# Side-chain swaps in an antibody Fv modelled against a Phage-Barnase-EndoU-ColicinE5/D-RelE like nuclease 3 domain

An arginine on a β-strand, flanked by loops and helices, was the most distinctive residue of the site. The target was a Phage-Barnase-EndoU-ColicinE5/D-RelE like nuclease 3 domain-containing protein from Alphaproteobacteria, possibly a single domain of it, and the binder was an antibody Fv. All structures and binding effects described here came from prediction rather than measurement.

Target sequence: MKNKRKSFRIGPLPAALINRALDTELEVADVWVSKACHQHIADDHPDDYPLIMANLIDILRSPTYAGQDARHGGAFYLVKRVEPGVQNRDFALVVIALEVSQHGTYNVRTAYTIKQQDVDSRRLNGALKVLF

Starting Fv: VH: EVQLQESGPSLVKPSQTLSLTCSVTGDDIDSDYRSWIRKFPGNKLEYMGYIDPLGYTFYHPSLKSRISITRDTSKNQYYLQLNSVTTEDTATYYCASYPPEVWGAGTTVTVSS VL: DIVLTQSPATLSVTPGDSVSLSCRASQSVEALLHWYQQKSHESPRLLIKYAKKRMSGIPSRFSGSGSGTDFTLSINSVETEDFGMYFCQQQQSYLLTFGGGTKLEIK

Co-folded model of the target and the binder:
């Protein structure tokens, strides 16, 4: 079949920025999107998929916000404004597994877009920290 | 294992376009960054730019007006075009990943009339 | 542009000596600093990734240290196959830059 989604490397985790903002002790390592994760984003977030893919590497390199979400135990997320947004969802959110894989890499769990009000709400309750 | 191999002319005249091909084996072209790097006489290395897994490019600011990096996923190849070359573009050209973990063998290009 | 300054430009040593090669960045690159070896007539080879992570197949006599602006590549007990050029390279900016290199040569 022609449309086979593939794994790929995004780049290094911005560990120093995350650690300062979230008071964590993450080590720098490459972040990957597995074949399964790539397909998951395409299937579960089809309207977001083109925008997410176009911005994924930039979101990783220079995210604006980071947070940890207790509902997604063992993960953290990075947030950045993307343009143009989809249906007033002007921010991309990328969820990354907290633990390094047995191959010494981080893995993306999912990614999707969120609205300004979702960012504002998480900022107000302390769930989302500014990285710069 | 992943292997990269440059091909193209070894001699190009000033004002012409330098065109190089990198053939990739052991990996899919769109599963990693694909870079071009050159080494000038005197051992100075210059990062020229990349095409990323999503197809976006980044170019060295001094080359931005005359460089193009493209790829063909069906051939598992990516390409460098450098327009309007001068003798200052004489160098050994490498294809590589980003960061440059895997390097091609290199191809020496001389720009001379 | 992030400028990487390597010193010394040339190191002349006898096999068995231990050496340290310096790389200094003009601004912080955090841990996003890599080390390469290039022998005559060969392509560069990545030795150390992210300041201190030795690549698979690289002998344990090579080690990297440092963060921010000051980085060191150490070679404990230099062997004859180690002679050649050594480059540092930063990945903090989209525009990757390399140091000018250190030539490790036999005394």
């Amino acid at each position: 079949m022609k449309n086979k989604r593939k794994s790929f490397r995004i780049g290094p985790l911005p560990a120093a920025l995350i650690n300062r903002a979230l008071d964590t002790e993450l080590e720098v390592a490459d972040v990957w999107v597995s074949k399964a994760c790539h397909q998951h984003i395409a299937d579960d977030h089809p309207d977001d998929y083109p925008l997410i893919m176009a911005n994924l590497i930039d979101i990783l390199r220079s995210p604006t916000y980071a947070g940890q979400d207790a509902r997604h135990g063992g993960a953290f997320y990075l947030v950045k404004r993307v343009e143009p947004g989809v249906q007033n969802r002007d921010f991309a959110l990328v969820v990354i597994a907290l633990e390094v894989s047995q191959h010494g890499t981080y893995n993306v769990r999912t990614a999707y877009t969120i609205k300004q009000q979702d960012v504002d709400s998480r900022r107000l309750n302390g769930a989302l920290k500014v990285l710069f | 294992e992943v292997q990269l191999q440059e091909s193209g002319p070894s001699l190009v005249k000033p004002s012409q376009t330098l065109s190089l091909t990198c053939s990739v084996t052991g990996d899919d072209i769109d599963s990693d960054y694909r870079s071009w790097i050159r080494k000038f006489p005197g051992n100075k290395l210059e990062y020229m730019g990349y095409i990323d897994p999503l197809g976006y490019t980044f170019y060295h600011p001094s080359l931005k007006s005359r460089i193009s990096i493209t790829r063909d996923t069906s051939k598992n190849q990516y390409y460098l075009q450098l327009n309007s070359v001068t003798t200052e573009d004489t160098a050994t050209y490498y294809c590589a990943s980003y960061p440059p973990e895997v390097w091609g063998a290199g191809t020496t290009v001389t720009v001379s009339s | 542009d992030i400028v990487l300054t390597q010193s010394p430009a040339t190191l002349s040593v006898t096999p068995g000596d231990s050496v340290s090669l310096s790389c200094r960045a003009s601004q912080s690159v955090e841990a996003l600093l890599h080390w390469y070896q290039q022998k005559s007539h060969e392509s560069p080879r990545l030795l150390i990734k992210y300041a201190k992570k030795r690549m698979s197949g690289i002998p344990s006599r090579f080690s990297g240290s440092g963060s921010g602006t000051d980085f060191t590549l150490s070679i404990n007990s230099v062997e004859t196959e180690d002679f050649g050029m050594y480059f540092c390279q930063q990945q903090q900016s989209y525009l990757l830059t390399f140091g000018g290199g250190t030539k490790l040569e036999i005394k």

Residues were numbered sequentially along each chain, not by an antibody convention, and binder residues are marked VH or VL. Each round modified the baseline, the best design up to that point, and was compared with it.

## The target's Lys6, Arg9 and Pro12

Round 1 put lysine in place of VH Asp32, and predicted affinity fell sharply. The aspartate, in CDR-H1, had formed a salt bridge with target Arg9, whereas the lysine variant yielded no reliable model of the complex. Repulsion between two positive side chains was a likely cause.

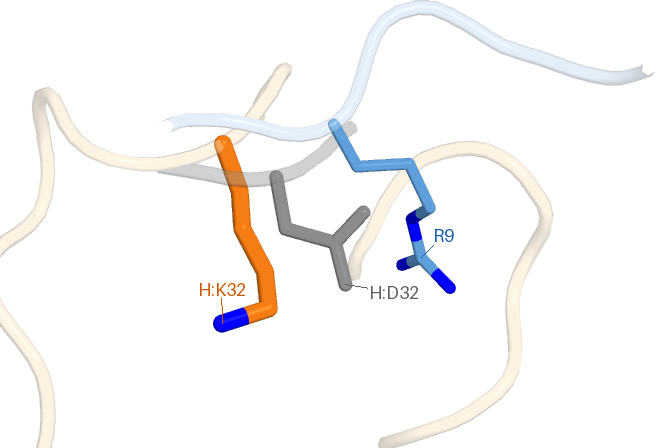
Lysine in place of VH Asp32 near target Arg9, with the old side chain in gray, the new one in orange and target residues in blue. These views use one predicted model apiece and draw its polar contacts as dashes; a bond that most other predictions lack is treated as absent in the text.

In round 2, the complex with isoleucine in place of VH Asp28 was predicted to be about as tight as the baseline. This CDR-H1 aspartate had rested against target Lys6 in a salt bridge, while isoleucine only grazed it. Backbone hydrogen bonds from VL Gln92 and Ser93 to target Arg61 also disappeared. These contacts seemed dispensable, but the swap offered no gain and was not kept.

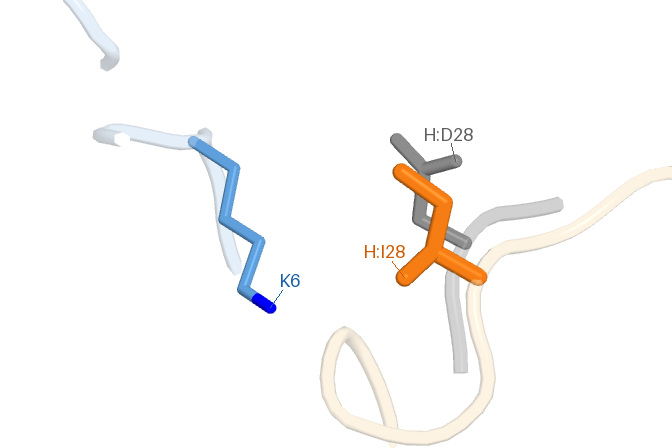
Isoleucine in place of VH Asp28, shown with target Lys6.

Tyrosine in place of VL Leu32, in round 3, rendered the Fv a far weaker binder in the predictions. The CDR-L1 leucine had packed against target Pro12, and with tyrosine no dependable binding arrangement emerged. A larger ring with a polar hydroxyl may have fitted poorly against the nonpolar proline.

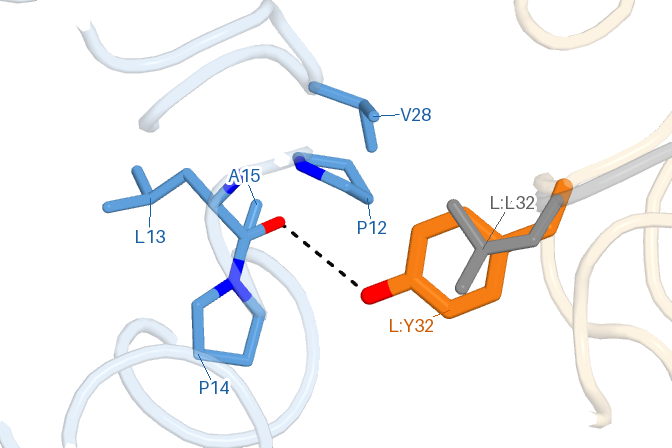
Tyrosine in place of VL Leu32, shown with target Pro12, Leu13, Pro14, Ala15 and Val28.

## The target's helical flank and central strand

In round 4, grafting glycine in place of VH Tyr56 improved the modelled grip on the target. The CDR-H2 tyrosine had leaned on target Ala54, and glycine made no lasting contact, so the contacts did not explain the gain. Removing the ring or loosening the backbone might have let the loop settle better. This variant became the baseline.

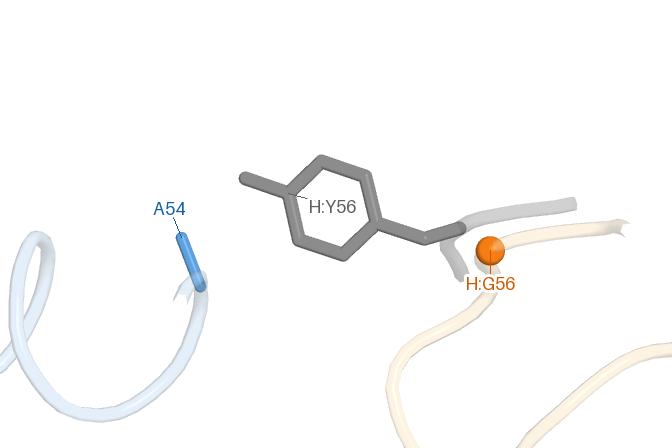
Glycine in place of VH Tyr56, shown with target Ala54.

The Fv of round 5, bearing leucine in place of VH Tyr33, was predicted to engage the target less tightly than the baseline. The CDR-H1 tyrosine had hydrogen-bonded to the backbone of target Ile10 and packed against target Ile10 and Ile57. Leucine kept only the Ile57 contact. Hydrophobic bulk alone apparently could not replace a side chain that reached the strand and bonded to it.

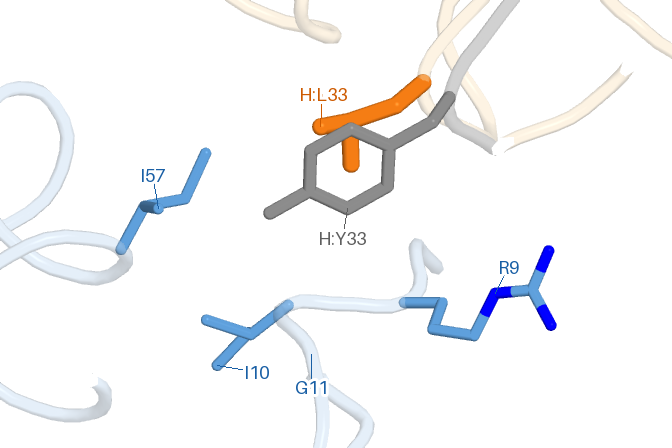
Leucine in place of VH Tyr33, shown with target Arg9, Ile10, Gly11 and Ile57.

Modelling in round 6 suggested that, with glutamate in place of VL Leu32, the Fv lost much of its affinity. The leucine's packing on target Pro12 again gave way to a complex that could not be placed with confidence. A proline ring offers a carboxylate no partner. Together with the tyrosine result, this pointed to a position suited to a nonpolar side chain of moderate size.

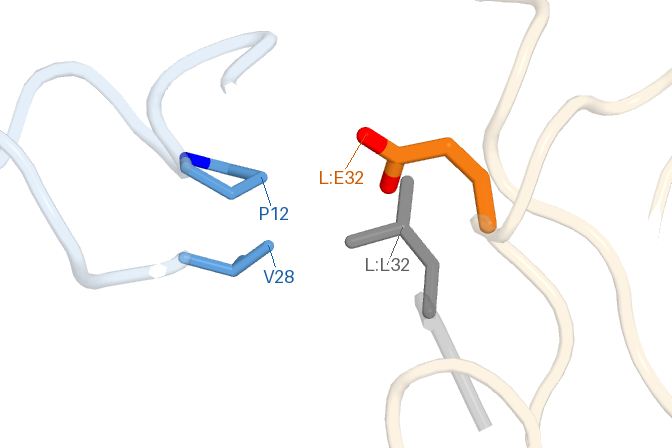
Glutamate in place of VL Leu32, shown with target Pro12 and Val28.

Round 7 put asparagine in place of VH Asp32, and predicted affinity rose. The salt bridge with target Arg9 was replaced by packing against that arginine, and VH Tyr33 lost its contact with target Ile57. A negative charge was evidently unnecessary here. Asparagine has nearly the shape of aspartate and costs less to remove from water, which may have helped. The swap joined VH Gly56 in the baseline.

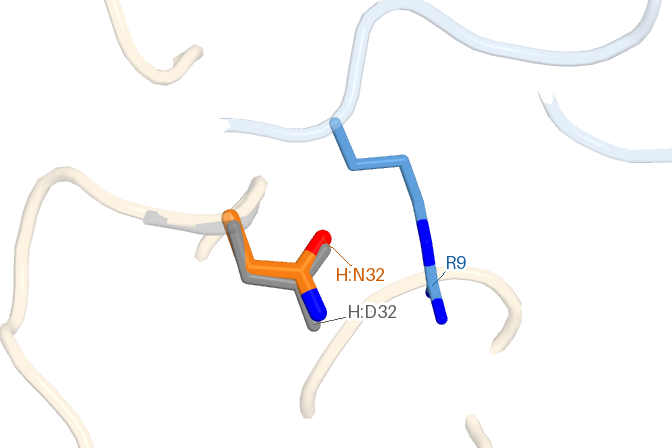
Asparagine in place of VH Asp32, shown with target Arg9.

In round 8, the complex with aspartate in place of VH Glu101 was likely no tighter or looser than the baseline. The CDR-H3 glutamate had formed a salt bridge with target Arg9, which the shorter aspartate scarcely reached. The framework residue VL Lys49 also no longer lay close to Arg9, so relief of that repulsion may have offset the lost bridge. Glutamate was retained.

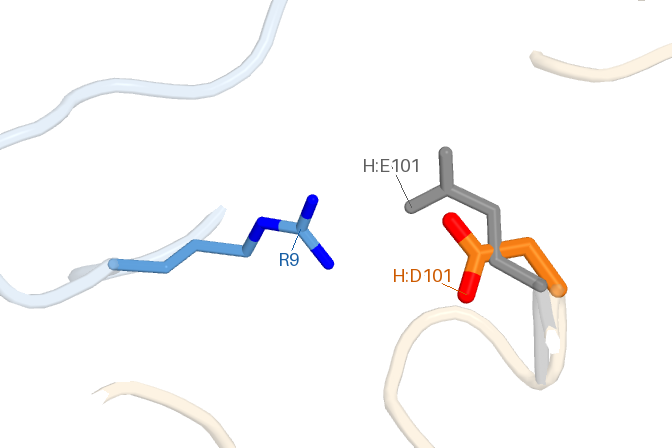
Aspartate in place of VH Glu101, shown with target Arg9.

## The VL contacts and the VH loops

Phenylalanine in place of VL Tyr50, in round 9, left the predicted binding strength essentially unchanged. The CDR-L2 tyrosine had covered target Pro12, Val28, Ala29 and Asp30 and hydrogen-bonded to Asp30. Phenylalanine preserved the packing without the bond, suggesting that the hydroxyl added little to what the ring supplied. The baseline kept tyrosine.

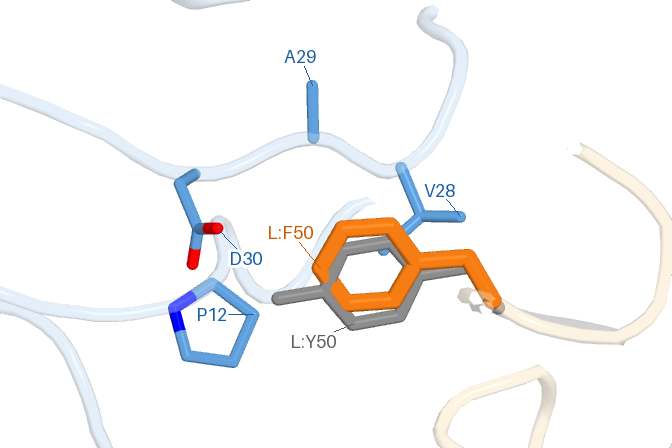
Phenylalanine in place of VL Tyr50, shown with target Pro12, Val28, Ala29 and Asp30.

In round 10, grafting arginine in place of VL Tyr94 left the modelled grip about the same. In the baseline, this CDR-L3 tyrosine packed on target Arg61 and hydrogen-bonded to it. Arginine still packed there but lost the bond and brought like charges together. The position seemed tolerant, perhaps because water screened the charges, and the swap was set aside.

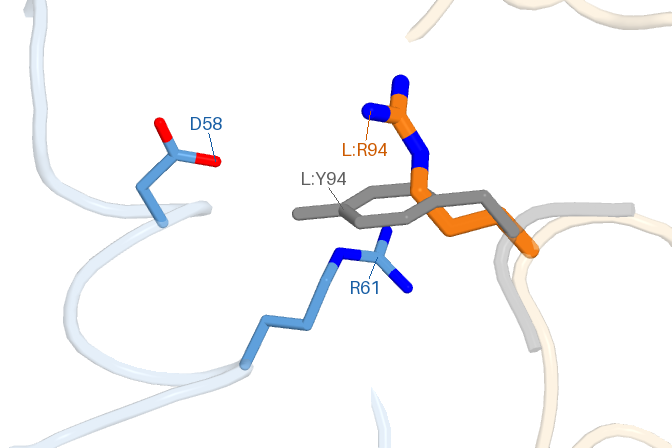
Arginine in place of VL Tyr94, shown with target Asp58 and Arg61.

The Fv of round 11, bearing isoleucine in place of VH Thr57 and leucine in place of VH Pro99, was predicted to engage the target more tightly than the baseline. Position 57, in CDR-H2, made no persistent contact before or after. In CDR-H3, the proline had brushed target Arg9, while leucine had no stable contact.

The differences appeared elsewhere. VH Tyr33 gained packing on target Arg9, and VH Tyr98 gave up its backbone hydrogen bond to Arg9 while gaining packing and a hydrogen bond with target Asp30. VH Asp28 lost its salt bridge with target Lys6. The benefit was probably indirect, and neither swap could be credited alone. Both entered the baseline.

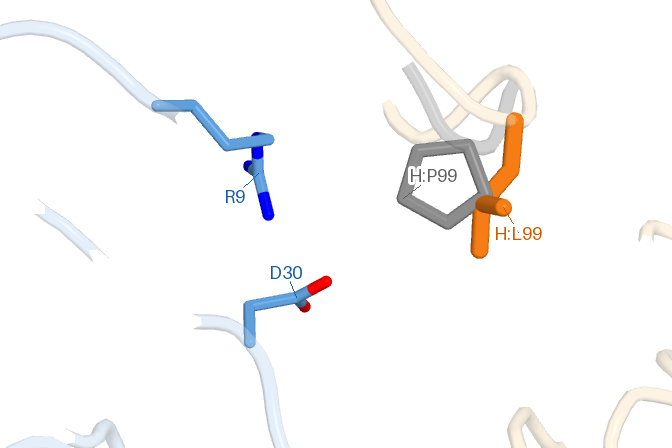
Leucine in place of VH Pro99, shown with target Arg9 and Asp30.

Modelling in round 12 suggested that, with leucine in place of VL Lys53, the Fv retained its affinity. The CDR-L2 lysine had hydrogen-bonded to the backbone of target Val28, which leucine met only lightly. That bond appeared to contribute little, and the baseline was unchanged.

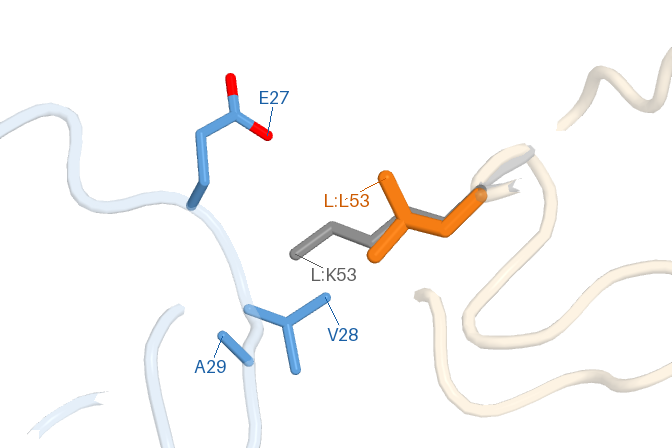
Leucine in place of VL Lys53, shown with target Glu27, Val28 and Ala29.

## Around the target's Arg9 and Val28

Round 13 put lysine in place of VH Asn32, and predicted affinity dropped steeply. In this baseline the asparagine both packed on target Arg9 and hydrogen-bonded to it, whereas lysine hardly made contact. VH Tyr33 lost its packing on Arg9, and VL Lys49 lost its salt bridge with target Asp30. An unfavorable approach of VH Glu101 to Asp30 also vanished, without rescuing the design. As in round 1, a long, positive side chain appeared incompatible with the neighboring arginine.

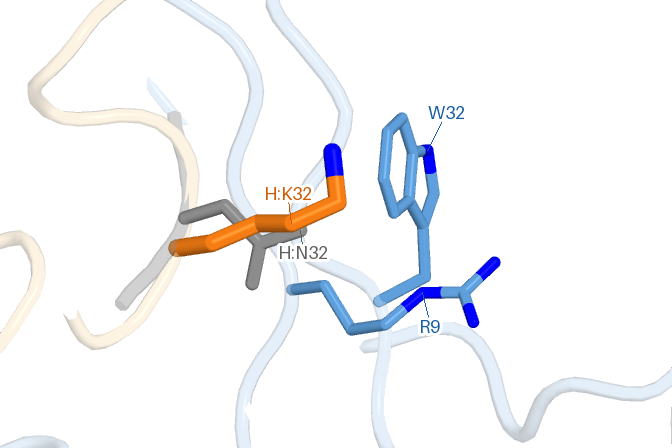
Lysine in place of VH Asn32, shown with target Arg9 and Trp32.

In round 14, the complex with arginine in place of VL Lys53 was computed to be about as tight as the baseline. Arginine kept the hydrogen bond to the backbone of target Val28 and also reached that of target Gly104. Since neither removing nor adding such bonds had mattered, they probably gained little over bonding to water. Lysine stayed.

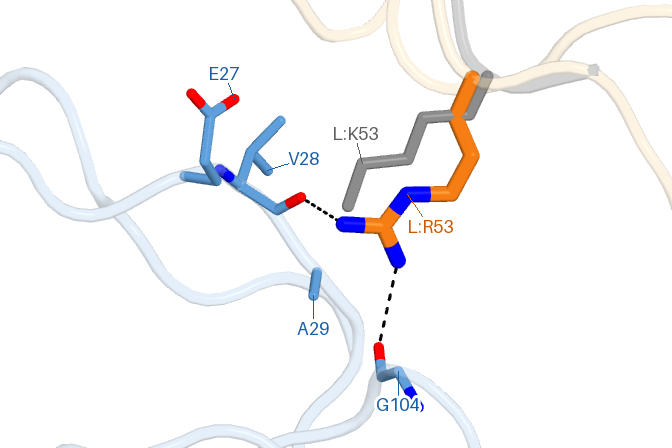
Arginine in place of VL Lys53, shown with target Glu27, Val28, Ala29 and Gly104.

Valine in place of VH Tyr98, in round 15, rendered the Fv a weaker binder in the predictions. The CDR-H3 tyrosine had spanned target Arg9, Gly11 and Asp30 and hydrogen-bonded to Asp30. Valine reached only Arg9, and a new hydrogen bond from VH Ser31 to the backbone of target Ser7 did not compensate. Valine was presumably too short to cover this surface, although the loss of the ring could not be separated from that of the hydroxyl.

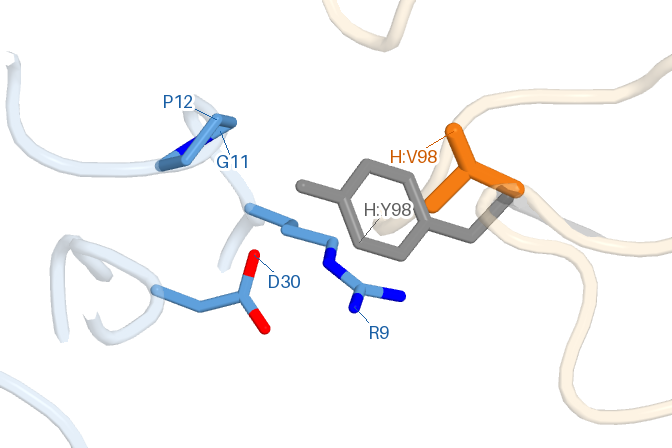
Valine in place of VH Tyr98, shown with target Arg9, Gly11, Pro12 and Asp30.

In round 16, grafting threonine in place of VH Ser31 made no clear difference to the modelled grip. Both residues formed a backbone-to-backbone hydrogen bond with target Arg9 from CDR-H1. Threonine added packing on target Lys6 and Ser7, VH Asp28 regained its salt bridge with Lys6, and VH Asp30 packed against the same lysine. As in round 2, contacts with this loop seemed to count for little, and serine was kept.

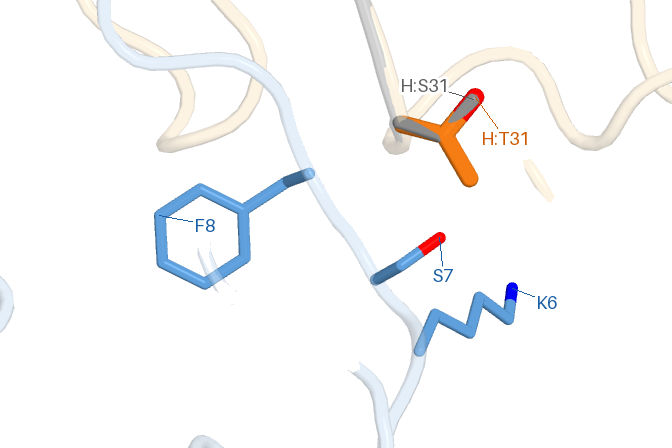
Threonine in place of VH Ser31, shown with target Lys6, Ser7 and Phe8.

The Fv of round 17, bearing glycine in place of VL Ala31, was predicted to engage the target about as tightly as the baseline. The CDR-L1 alanine had only skimmed target Val28, and glycine made no consistent contact. There was apparently little to lose, and the swap was not adopted.

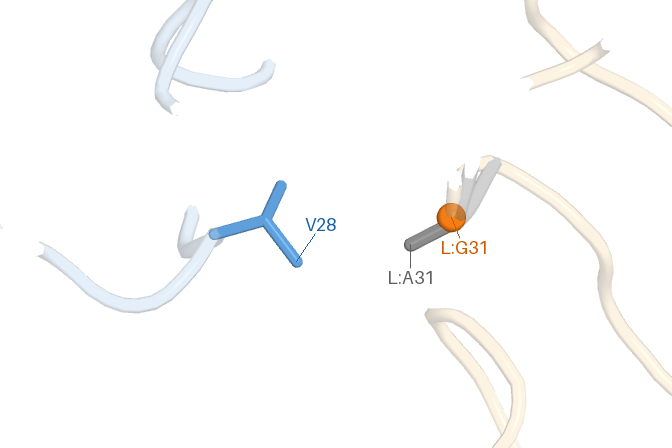
Glycine in place of VL Ala31, shown with target Val28.

## The assembled interface

The best design overall was that of round 11, carrying VH Asn32, Gly56, Ile57 and Leu99 with an unchanged VL. It was predicted to bind far better than the starting Fv, and its interface was modelled with confidence.

Final Fv: VH: EVQLQESGPSLVKPSQTLSLTCSVTGDDIDSNYRSWIRKFPGNKLEYMGYIDPLGGIFYHPSLKSRISITRDTSKNQYYLQLNSVTTEDTATYYCASYLPEVWGAGTTVTVSS VL: DIVLTQSPATLSVTPGDSVSLSCRASQSVEALLHWYQQKSHESPRLLIKYAKKRMSGIPSRFSGSGSGTDFTLSINSVETEDFGMYFCQQQQSYLLTFGGGTKLEIK

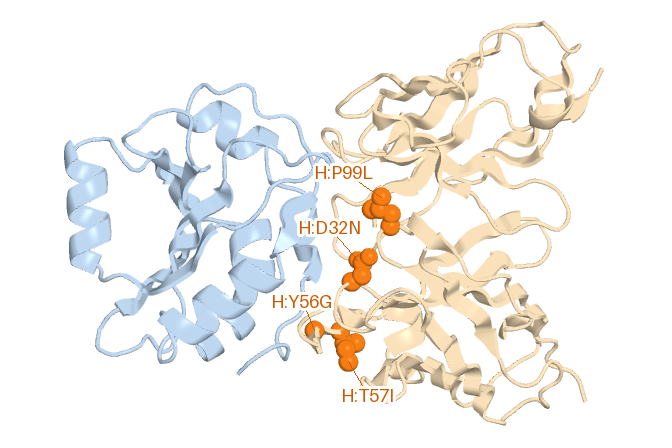
The final complex, with the target in pale blue, the binder in pale orange and side chains that differ from the start as orange spheres.

## What the target wants from a binder

The predictions favored a binder centered on the target segment from Arg9 to Pro12 and on nearby Asp30. Beside target Arg9, VH position 32 did best with a short, neutral, polar side chain, with asparagine ahead of aspartate. Tyrosine was favored at VH 33, where it bonded to the backbone of target Ile10, and at VH 98, where it reached from target Arg9 to Asp30. Target Pro12 was best served by the moderate, nonpolar bulk of VL Leu32, alongside an aromatic ring at VL 50 whose hydroxyl was optional. Glycine at VH 56 and the pairing of VH Ile57 with Leu99 were also favored, although they made no steady contact.

Swaps at VH 28, 31 and 101 and at VL 31, 53 and 94 were tolerated without predicted gain, even when they added polar contacts. The predictions argued against shorter aliphatic replacements for VH Tyr33 and Tyr98, and most strongly against lysine at VH 32 and tyrosine or glutamate at VL 32.